# Reading a minibinder interface against a cupin protein

The target, a cupin domain-containing protein from Burkholderiaceae: MDSRGEHAMDDIAQCTTVNAGERWRDPQATSQTARAQGALLTTEFAVFELHEVSDEAQGARGEEVVAILEGEFDIEAAGEHYRLVAGEAILIPPREPRRFACIRAKGVLYRAGTNV

The starting design, a 68-residue minibinder: MITKVPPEEKPALRFQLNILLKVYDVFLKSGITKPAKKEMIKRIIEDLKEIAEVNGLEDVVKAAEKVQ

Folding the sequences together gives this model.
């Protein structure tokens, strides 16, 4: 812990989590991935196997919502660690590094993010 | 350039857009979400609405309008 303050909570580099629901696991709908792009937003569907990791460096991604559609993930972002399950989501500040690790046999993320 | 998906993918897109709208609605109403983040979220919801509109997902368009 290089910075004692962790002041990310206050203003800049803190994630926010929510429990948005538990019914996101419609396997027929989620098995046919839809990738969409709007004017600001790109959405992405990502399937993980147990212990599979996705790691993105500082500066690589913009502000992003990641919704857990299936499984359970260890998520490190903005210097903090979260454990989220299907039905939960996390809002990650822009440019913060983020790492997703699947801790169940299968995991599914739905990601919606801006470029910076 | 707004993505238009094939008809067989529309049920999945509808499902996923509804998830995102639900999540963003919760963040908008959260007391811990700062005003600047709420403004960005509103713009993102407009983007989601436009994606739904281009893909003919009228129920999602209506849902997006209610969130704002």
């Amino acid at each position: 812990m290089d910075s004692r303050g962790e002041h990310a909570m206050d203003d800049i580099a803190q994630c926010t989590t929510v429990n948005a629901g538990e019914r996101w696991r419609d396997p027929q709908a989620t098995s046919q991935t839809a990738r969409a792009q709007g004017a600001l937003l790109t959405t992405e569907f990502a399937v993980f196997e147990l212990h599979e990791v996705s790691d993105e460096a500082q500066g690589a991604r913009g502000e992003e919502v990641v919704a857990i559609l299936e499984g359970e993930f260890d998520i490190e972002a903005a210097g903090e660690h979260y454990r989220l399950v299907a039905g939960e989501a996390i809002l990650i500040p822009p440019r913060e590094p983020r790492r997703f690790a699947c801790i169940r046999a299968k995991g599914v993320l739905y990601r919606a993010g801006t470029n910076v | 350039m707004i993505t238009k998906v094939p008809p067989e993918e529309k049920p999945a897109l509808r499902f996923q857009l509804n998830i995102l709208l639900k999540v963003y609605d919760v963040f908008l109403k959260s007391g811990i979400t700062k005003p600047a983040k709420k403004e960005m979220i509103k713009r993102i919801i407009e983007d989601l609405k436009e994606i739904a509109e281009v893909n003919g997902l009228e129920d999602v368009v209506k849902a997006a309008e209610k969130v704002q």

The site spans several target strands and their neighbouring loops. The binder's first helix lies across a largely hydrophobic surface that includes target Val18, Trp24, Val65, Leu91 and Tyr110. Its second helix meets target Gln37 to Leu41, and its N-terminal loop runs beside target Ala36 to Gly38.

Nothing here is measured: the structures are predicted, and every binding outcome is computed from them. Each round makes substitutions in the parent, the best binder so far.

## 1. M1I, L13V and F27V

Binder Met1 grazes target Gln37 and Gly38, while in the first helix Leu13 rests on target Ala34 and Phe27 covers target Thr16, Val18 and Leu91. How would affinity compare with all three replaced?

Prediction: Far lower, so the parent stays.

No reliable bound pose emerges. The smaller valines may leave gaps in this parent's packing, but no single substitution can be blamed.

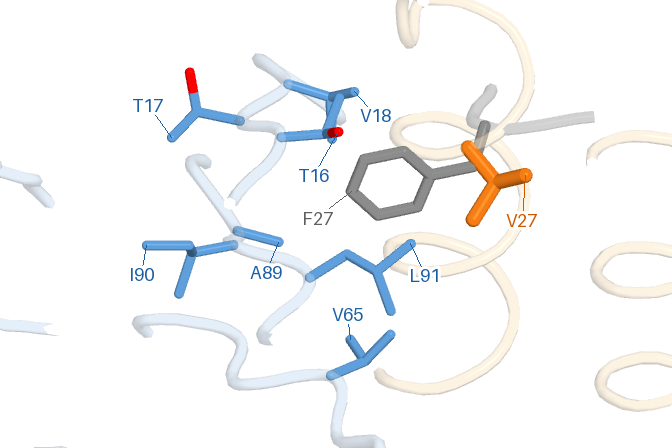
F27V laid onto the parent's pose, with the old side chain gray, the new one orange and target residues, including Thr16, Val18 and Leu91, blue. These views use one predicted model apiece and draw its polar contacts as dashes; the text goes by what most predictions agree on, which may be fewer bonds.

## 2. F27A and K37S

Binder Phe27 shares target Leu91 with Lys37, a second-helix residue that brushes both it and target Glu63. Does shortening the pair cost any binding?

Prediction: Yes, a great deal, and the pair is dropped.

The variant cannot be placed with confidence. Trimming two side chains near one patch may remove too much support.

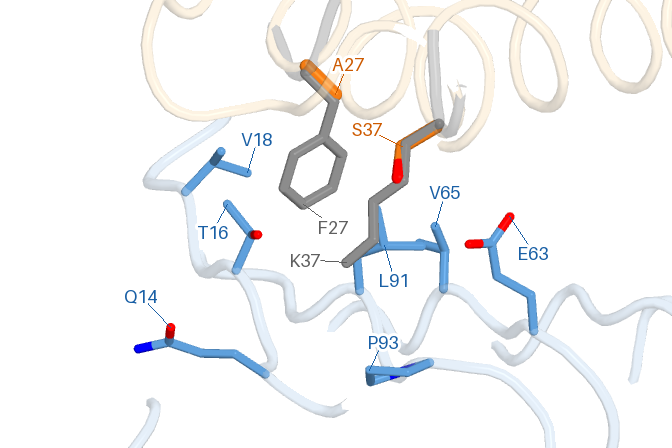
F27A and K37S laid onto the parent's pose, near target Thr16, Glu63 and Leu91.

## 3. I2A and K37S

Binder Ile2 sits against target Gly38, and binder Lys37 lightly meets target Glu63 and Leu91. Would these substitutions tighten or loosen the grip?

Prediction: Loosen it sharply, so neither is kept.

The new contacts are uncertain. Sharing K37S with the previous round casts suspicion on losing the lysine, though neither round isolates it.

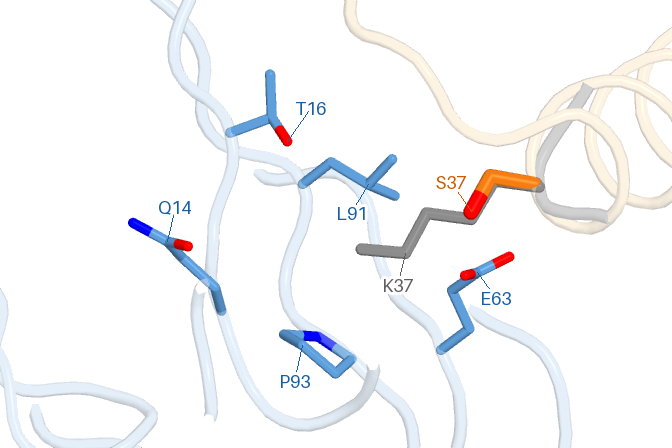
K37S laid onto the parent's pose, near target Gln14, Glu63 and Leu91.

## 4. Y24N

Tyr24, on the binder's first helix, leans on target Val65. Is the binder improved by asparagine here?

Prediction: It appears not; binding worsens, and tyrosine stays.

There is no dependable pose to inspect, but a short, polar amide probably covers a valine less well than an aromatic ring does.

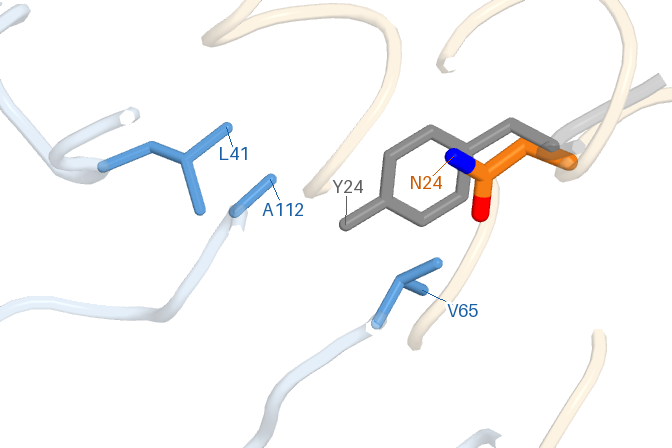
Y24N with target Leu41, Val65 and Ala112.

## 5. Q16R, L20P and V26L

Along the binder's first helix, Gln16 touches target Tyr110, Leu20 meets target Tyr110 and Ala112, and Val26 meets target Val18. What's the verdict on changing all three?

Prediction: Unfavourable, with much weaker binding. The parent stands.

The binder finds no convincing placement. Proline is a natural suspect because it lacks the backbone hydrogen that holds a helix together, though the other changes may contribute.

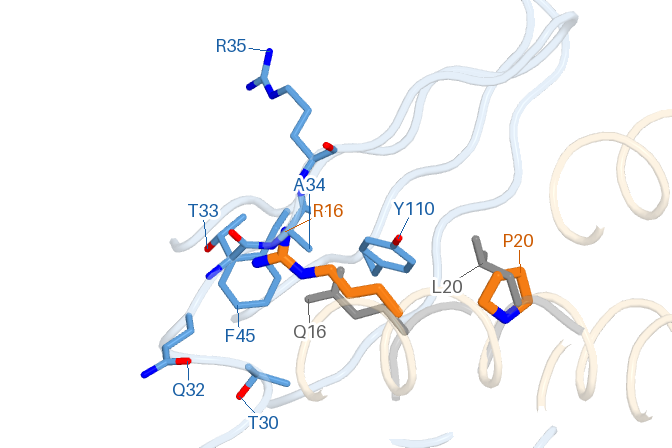
Q16R and L20P laid onto the parent's pose, near target Ala34, Phe45 and Tyr110.

## 6. V26L

Binder Val26 rests on target Val18. Imagine a version that differs only by leucine here: how would its affinity compare?

Prediction: Higher, and this becomes the parent.

Leucine keeps target Val18 and also reaches target Ala20. Its extra length probably buries more hydrophobic surface, and it generally suits helices better than valine. The previous round's loss therefore likely involves the other substitutions.

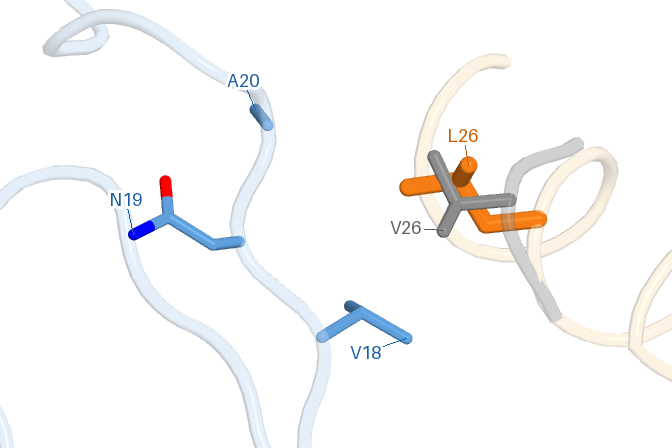
V26L with target Val18, Asn19 and Ala20.

## 7. T3S and F15R

Binder Thr3 touches target Ala36 and hydrogen-bonds to the backbone of target Arg35 and Gln37. Binder Phe15, in the first helix, lies along the target loop from Trp24 to Pro27. Does replacing both cost anything?

Prediction: Yes, binding weakens, and both are set aside.

The new arginine forms a salt bridge with target Asp26, but the serine has no lasting contact. The pose shifts, with binder Lys22 losing its packing against target Ala20, and binder Asp47 against target Ala39 and Leu40. The charge pair apparently cannot repay these losses.

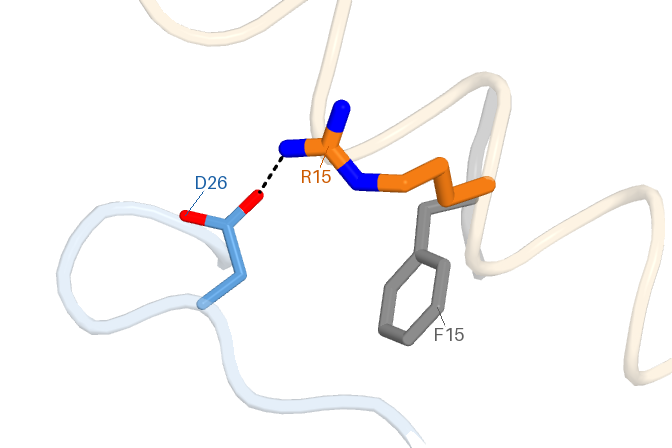
F15R beside target Asp26, with the old binder laid onto the new pose.

## 8. M1S, Q16K and L20Q

Binder Met1 skims target Gln37 and Gly38. Binder Gln16 now nestles against target Phe45 and Tyr110, hydrogen-bonding to that tyrosine and the target Ala34 backbone, while binder Leu20 touches target Tyr110 and Ala112. Would this trio tighten or loosen the grip?

Prediction: Loosen it greatly, leaving the parent in place.

No trustworthy pose results. Lysine may put a charge in a sheltered spot and cannot accept hydrogen bonds as glutamine does, but its effect is not separated from the others.

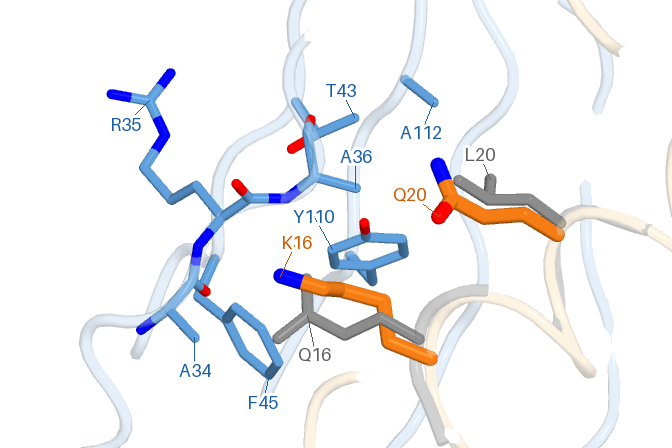
Q16K and L20Q laid onto the parent's pose, near target Ala34, Phe45 and Tyr110.

## 9. F15L and F27S

Binder Phe15 lines target Trp24 to Pro27, and binder Phe27 covers target Thr16, Val18 and Leu91. Is the binder improved by exchanging both rings?

Prediction: It appears not; binding falls steeply, and the parent remains.

The bound arrangement is unresolved. Shrinking two contacts along the same helix may leave it poorly seated.

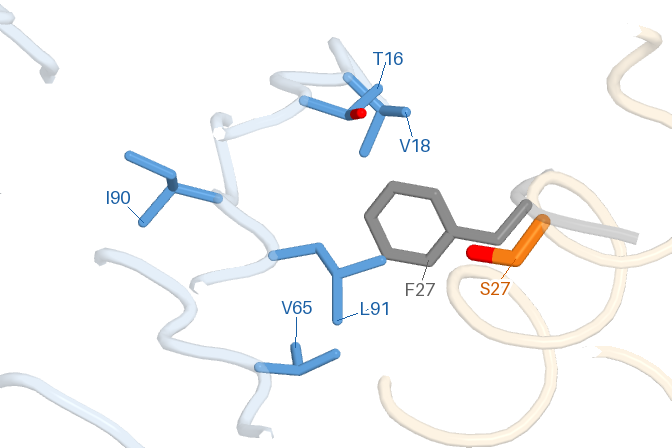
F27S laid onto the parent's pose, near target Thr16, Val18 and Leu91.

## 10. T33L

Thr33, in the loop between the binder's helices, has no consistent target partner. What's the verdict on leucine?

Prediction: Neutral. Binding is about the same, so the parent is retained.

Leucine just reaches target Thr16 and Leu91. Binder Phe27 gains target Thr17 and Ile90, while binder Lys22 loses target Ala20. These changes may be too peripheral to matter, or may cancel.

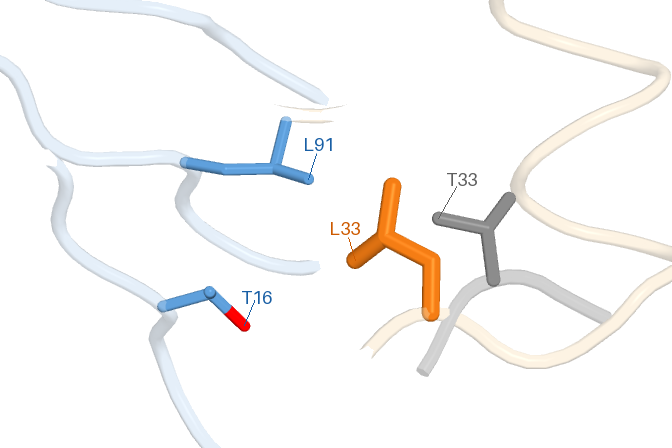
T33L with target Thr16 and Leu91.

## 11. D47N

Asp47, on the binder's second helix, fits against target Gly38 to Leu40 and hydrogen-bonds to the backbone of target Ala39, Leu40 and Leu41. How would affinity compare with asparagine instead?

Prediction: Lower than the parent's, so aspartate stays.

Asparagine touches target Leu40 and Leu41 but hydrogen-bonds only to target Ala39. This loop probably cradles a carboxylate with its backbone NH groups, and a neutral amide, which swaps an acceptor for a donor, fits less well.

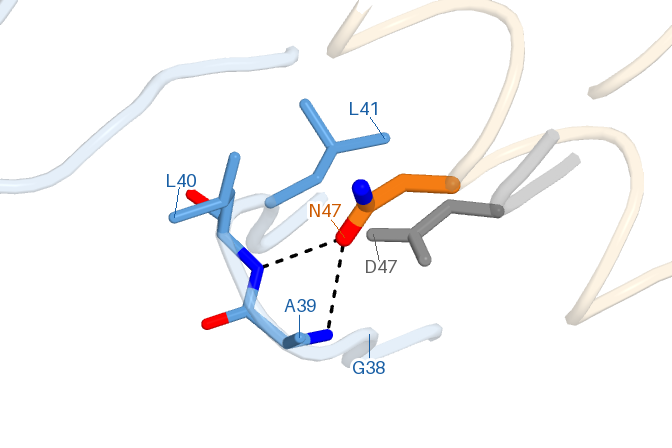
D47N with target Gly38 to Leu41.

## 12. F15I and D47L

Binder Phe15 lies against the target's Trp24 loop, while binder Asp47 holds the backbone of target Ala39 to Leu41. Do aliphatic replacements cost any binding?

Prediction: Yes, heavily, and neither goes forward.

The placement is too uncertain to read. Leucine cannot supply aspartate's side-chain hydrogen bonds, and isoleucine lacks a flat ring, so both patches may suffer.

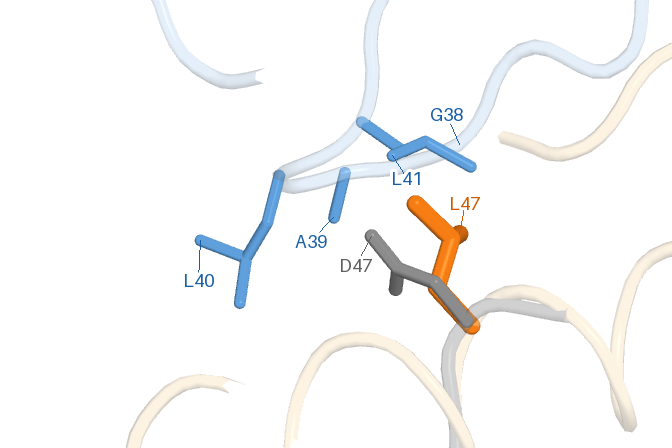
D47L laid onto the parent's pose, near target Gly38 to Leu41.

## 13. M1T, L26F and D47F

Binder Met1 grazes target Gln37 and Gly38, binder Leu26 spans target Val18 and Ala20, and binder Asp47 engages target Gly38 to Leu41. Would these substitutions tighten or loosen the grip?

Prediction: Loosen it severely. The parent carries on.

No clear pose emerges. Losing the carboxylate again offers a plausible reason, leaving the effects of the other changes unknown.

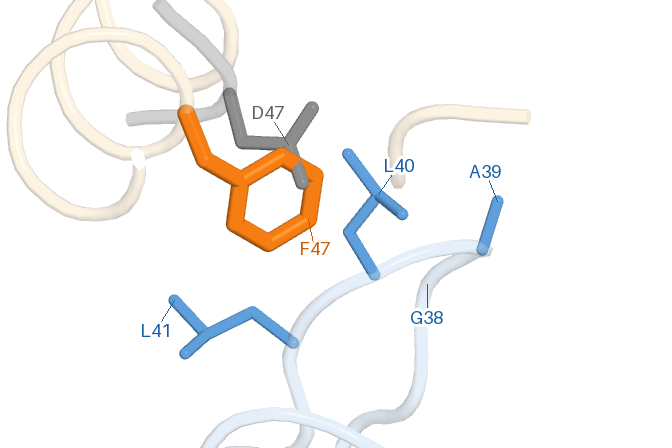
D47F with target Gly38 to Leu41.

## 14. L20H, T33L and I44V

Binder Leu20 meets target Tyr110 and Ala112, binder Thr33 has no regular partner, and Ile44, on the binder's second helix, rests on target Leu41. Is the binder improved by this combination?

Prediction: It appears so, by a wide margin. All three enter the parent.

Histidine sits against target Val65 and Tyr110 and hydrogen-bonds to the tyrosine. Valine keeps target Leu41, and the loop leucine makes no persistent contact. Elsewhere, binder Phe15 gains target Phe45, binder Gln16 adds packing with target Ala34 and Glu44, and binder Lys22 loses target Ala20.

Histidine may suit this spot by offering both a ring and a polar partner for the tyrosine hydroxyl. T33L alone was neutral, but L20H and I44V are not separated, so the gain belongs to the set.

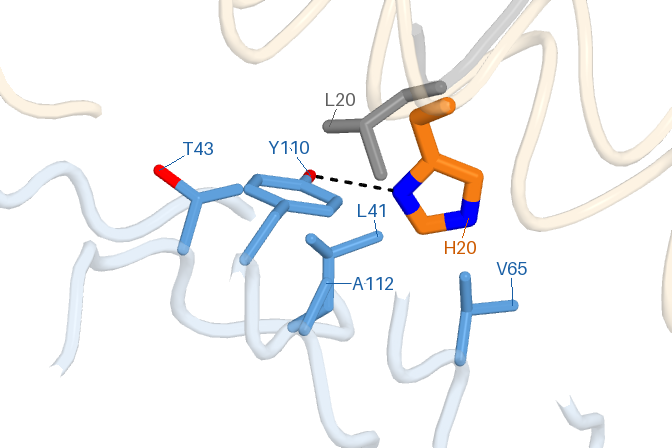
L20H with target Leu41, Val65 and Tyr110.

## 15. M1S and F27A

Binder Met1 brushes target Gln37, while binder Phe27 covers target Thr16 to Val18 and Leu91. What's the verdict on shrinking both?

Prediction: Favourable: binding improves, and both are carried forward.

Alanine retains only target Leu91, but binder Val23 gains target Val18 and Leu91, and binder Tyr24 also reaches that leucine. A salt bridge between binder Lys37 and target Glu63 disappears. Removing the ring may let the helix settle closer, although M1S could contribute. F27A also appeared in round 2's large loss, so the parent or the accompanying substitution evidently matters.

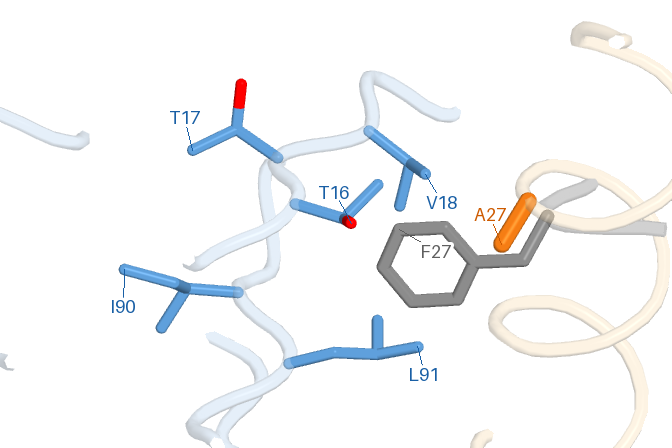
F27A with target Thr16, Val18 and Leu91.

## 16. I2E

Binder Ile2 now only skims target Gln37 and Gly38. Imagine glutamate in its place: how would affinity compare?

Prediction: Roughly unchanged, so isoleucine stays.

Glutamate makes a backbone-to-backbone hydrogen bond with target Gln37, which needs no particular side chain. Binder Val5 and Leu13 gain target Ala36 as binder Thr3 loses it, and binder Ile51 loses target Gln37. The trade seems even.

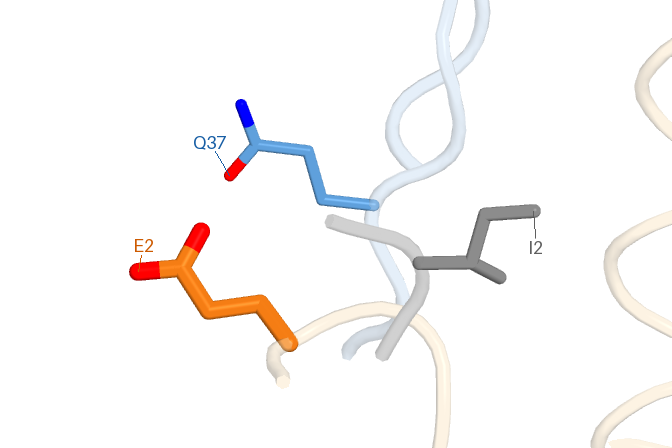
I2E beside target Gln37, with the old binder laid onto the new pose.

## 17. K37T and R43V

On the binder's second helix, Lys37 hydrogen-bonds to the backbone of target Gln14, and Arg43 grazes target Leu40. Does replacing them cost any binding?

Prediction: Yes, a large amount, and the parent is kept.

No reliable pose is available. Threonine probably cannot match lysine's reach, and two beta-branched residues may destabilise the helix.

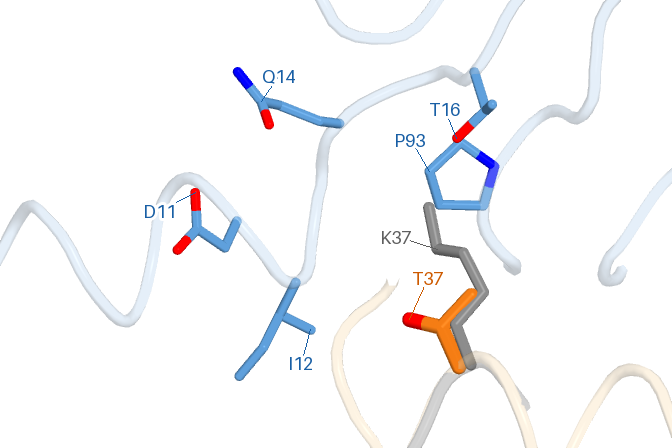
K37T laid onto the parent's pose, near target Asp11, Gln14 and Pro93.

## 18. I2N

Binder Ile2 remains in glancing contact with target Gln37 and Gly38. Would asparagine tighten or loosen the grip?

Prediction: Neither, likely, and the parent stands.

Asparagine brushes the same residues plus target Ala39. As with glutamate, this suggests the side chain contributes little in this parent.

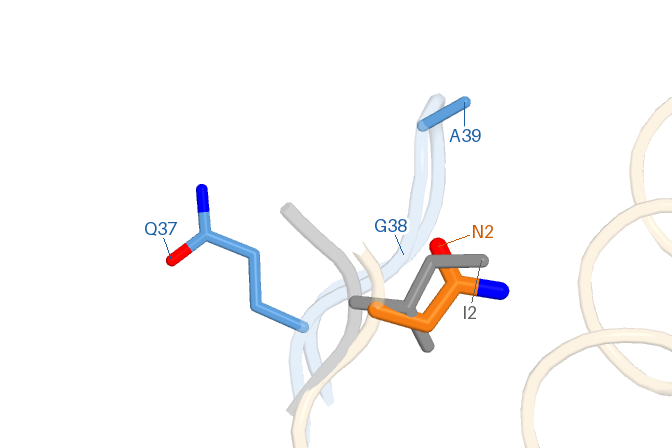
I2N with target Gln37, Gly38 and Ala39.

## What this target wants

The best design comes from round 15 and is predicted to bind far better than the start. It carries M1S, L20H, V26L, F27A, T33L and I44V.

Its sequence: SITKVPPEEKPALRFQLNIHLKVYDLALKSGILKPAKKEMIKRVIEDLKEIAEVNGLEDVVKAAEKVQ

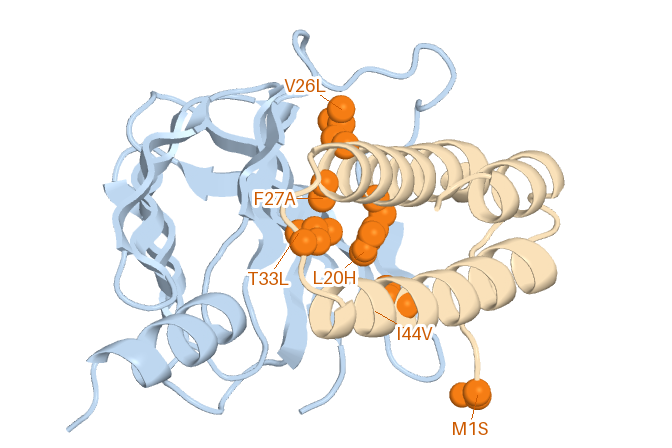
The final complex, with the target pale blue, the binder pale orange and side chains that differ from the start as orange spheres.

The predictions favour a first helix with broad hydrophobic coverage: binder Phe15, Ile19 and Val23 around target Trp24, binder Tyr24 on target Val65, and binder Leu26 across target Val18 and Ala20. Well-placed polar groups complement that packing. In the final model, binder Gln16 hydrogen-bonds to target Ala34 and Thr43, binder His20 to target Tyr110, and binder Tyr24 to target Glu63. Binder position 27 can be small in this setting, where its neighbours share target Leu91.

On the binder's second helix, the predictions favour Asp47 against the backbone of target Ala39 to Leu41, with aliphatic side chains at positions 44 and 48. Binder Lys37 looks worth keeping, although it is never changed alone, while position 2 tolerates polar residues in the final design.

The clearest things to avoid are losing the carboxylate at binder position 47 and trading the ring at 24 for a small amide. Combined substitutions also argue, less firmly, against replacing binder Phe15, putting a positive charge at 16 or introducing proline into the middle of the first helix.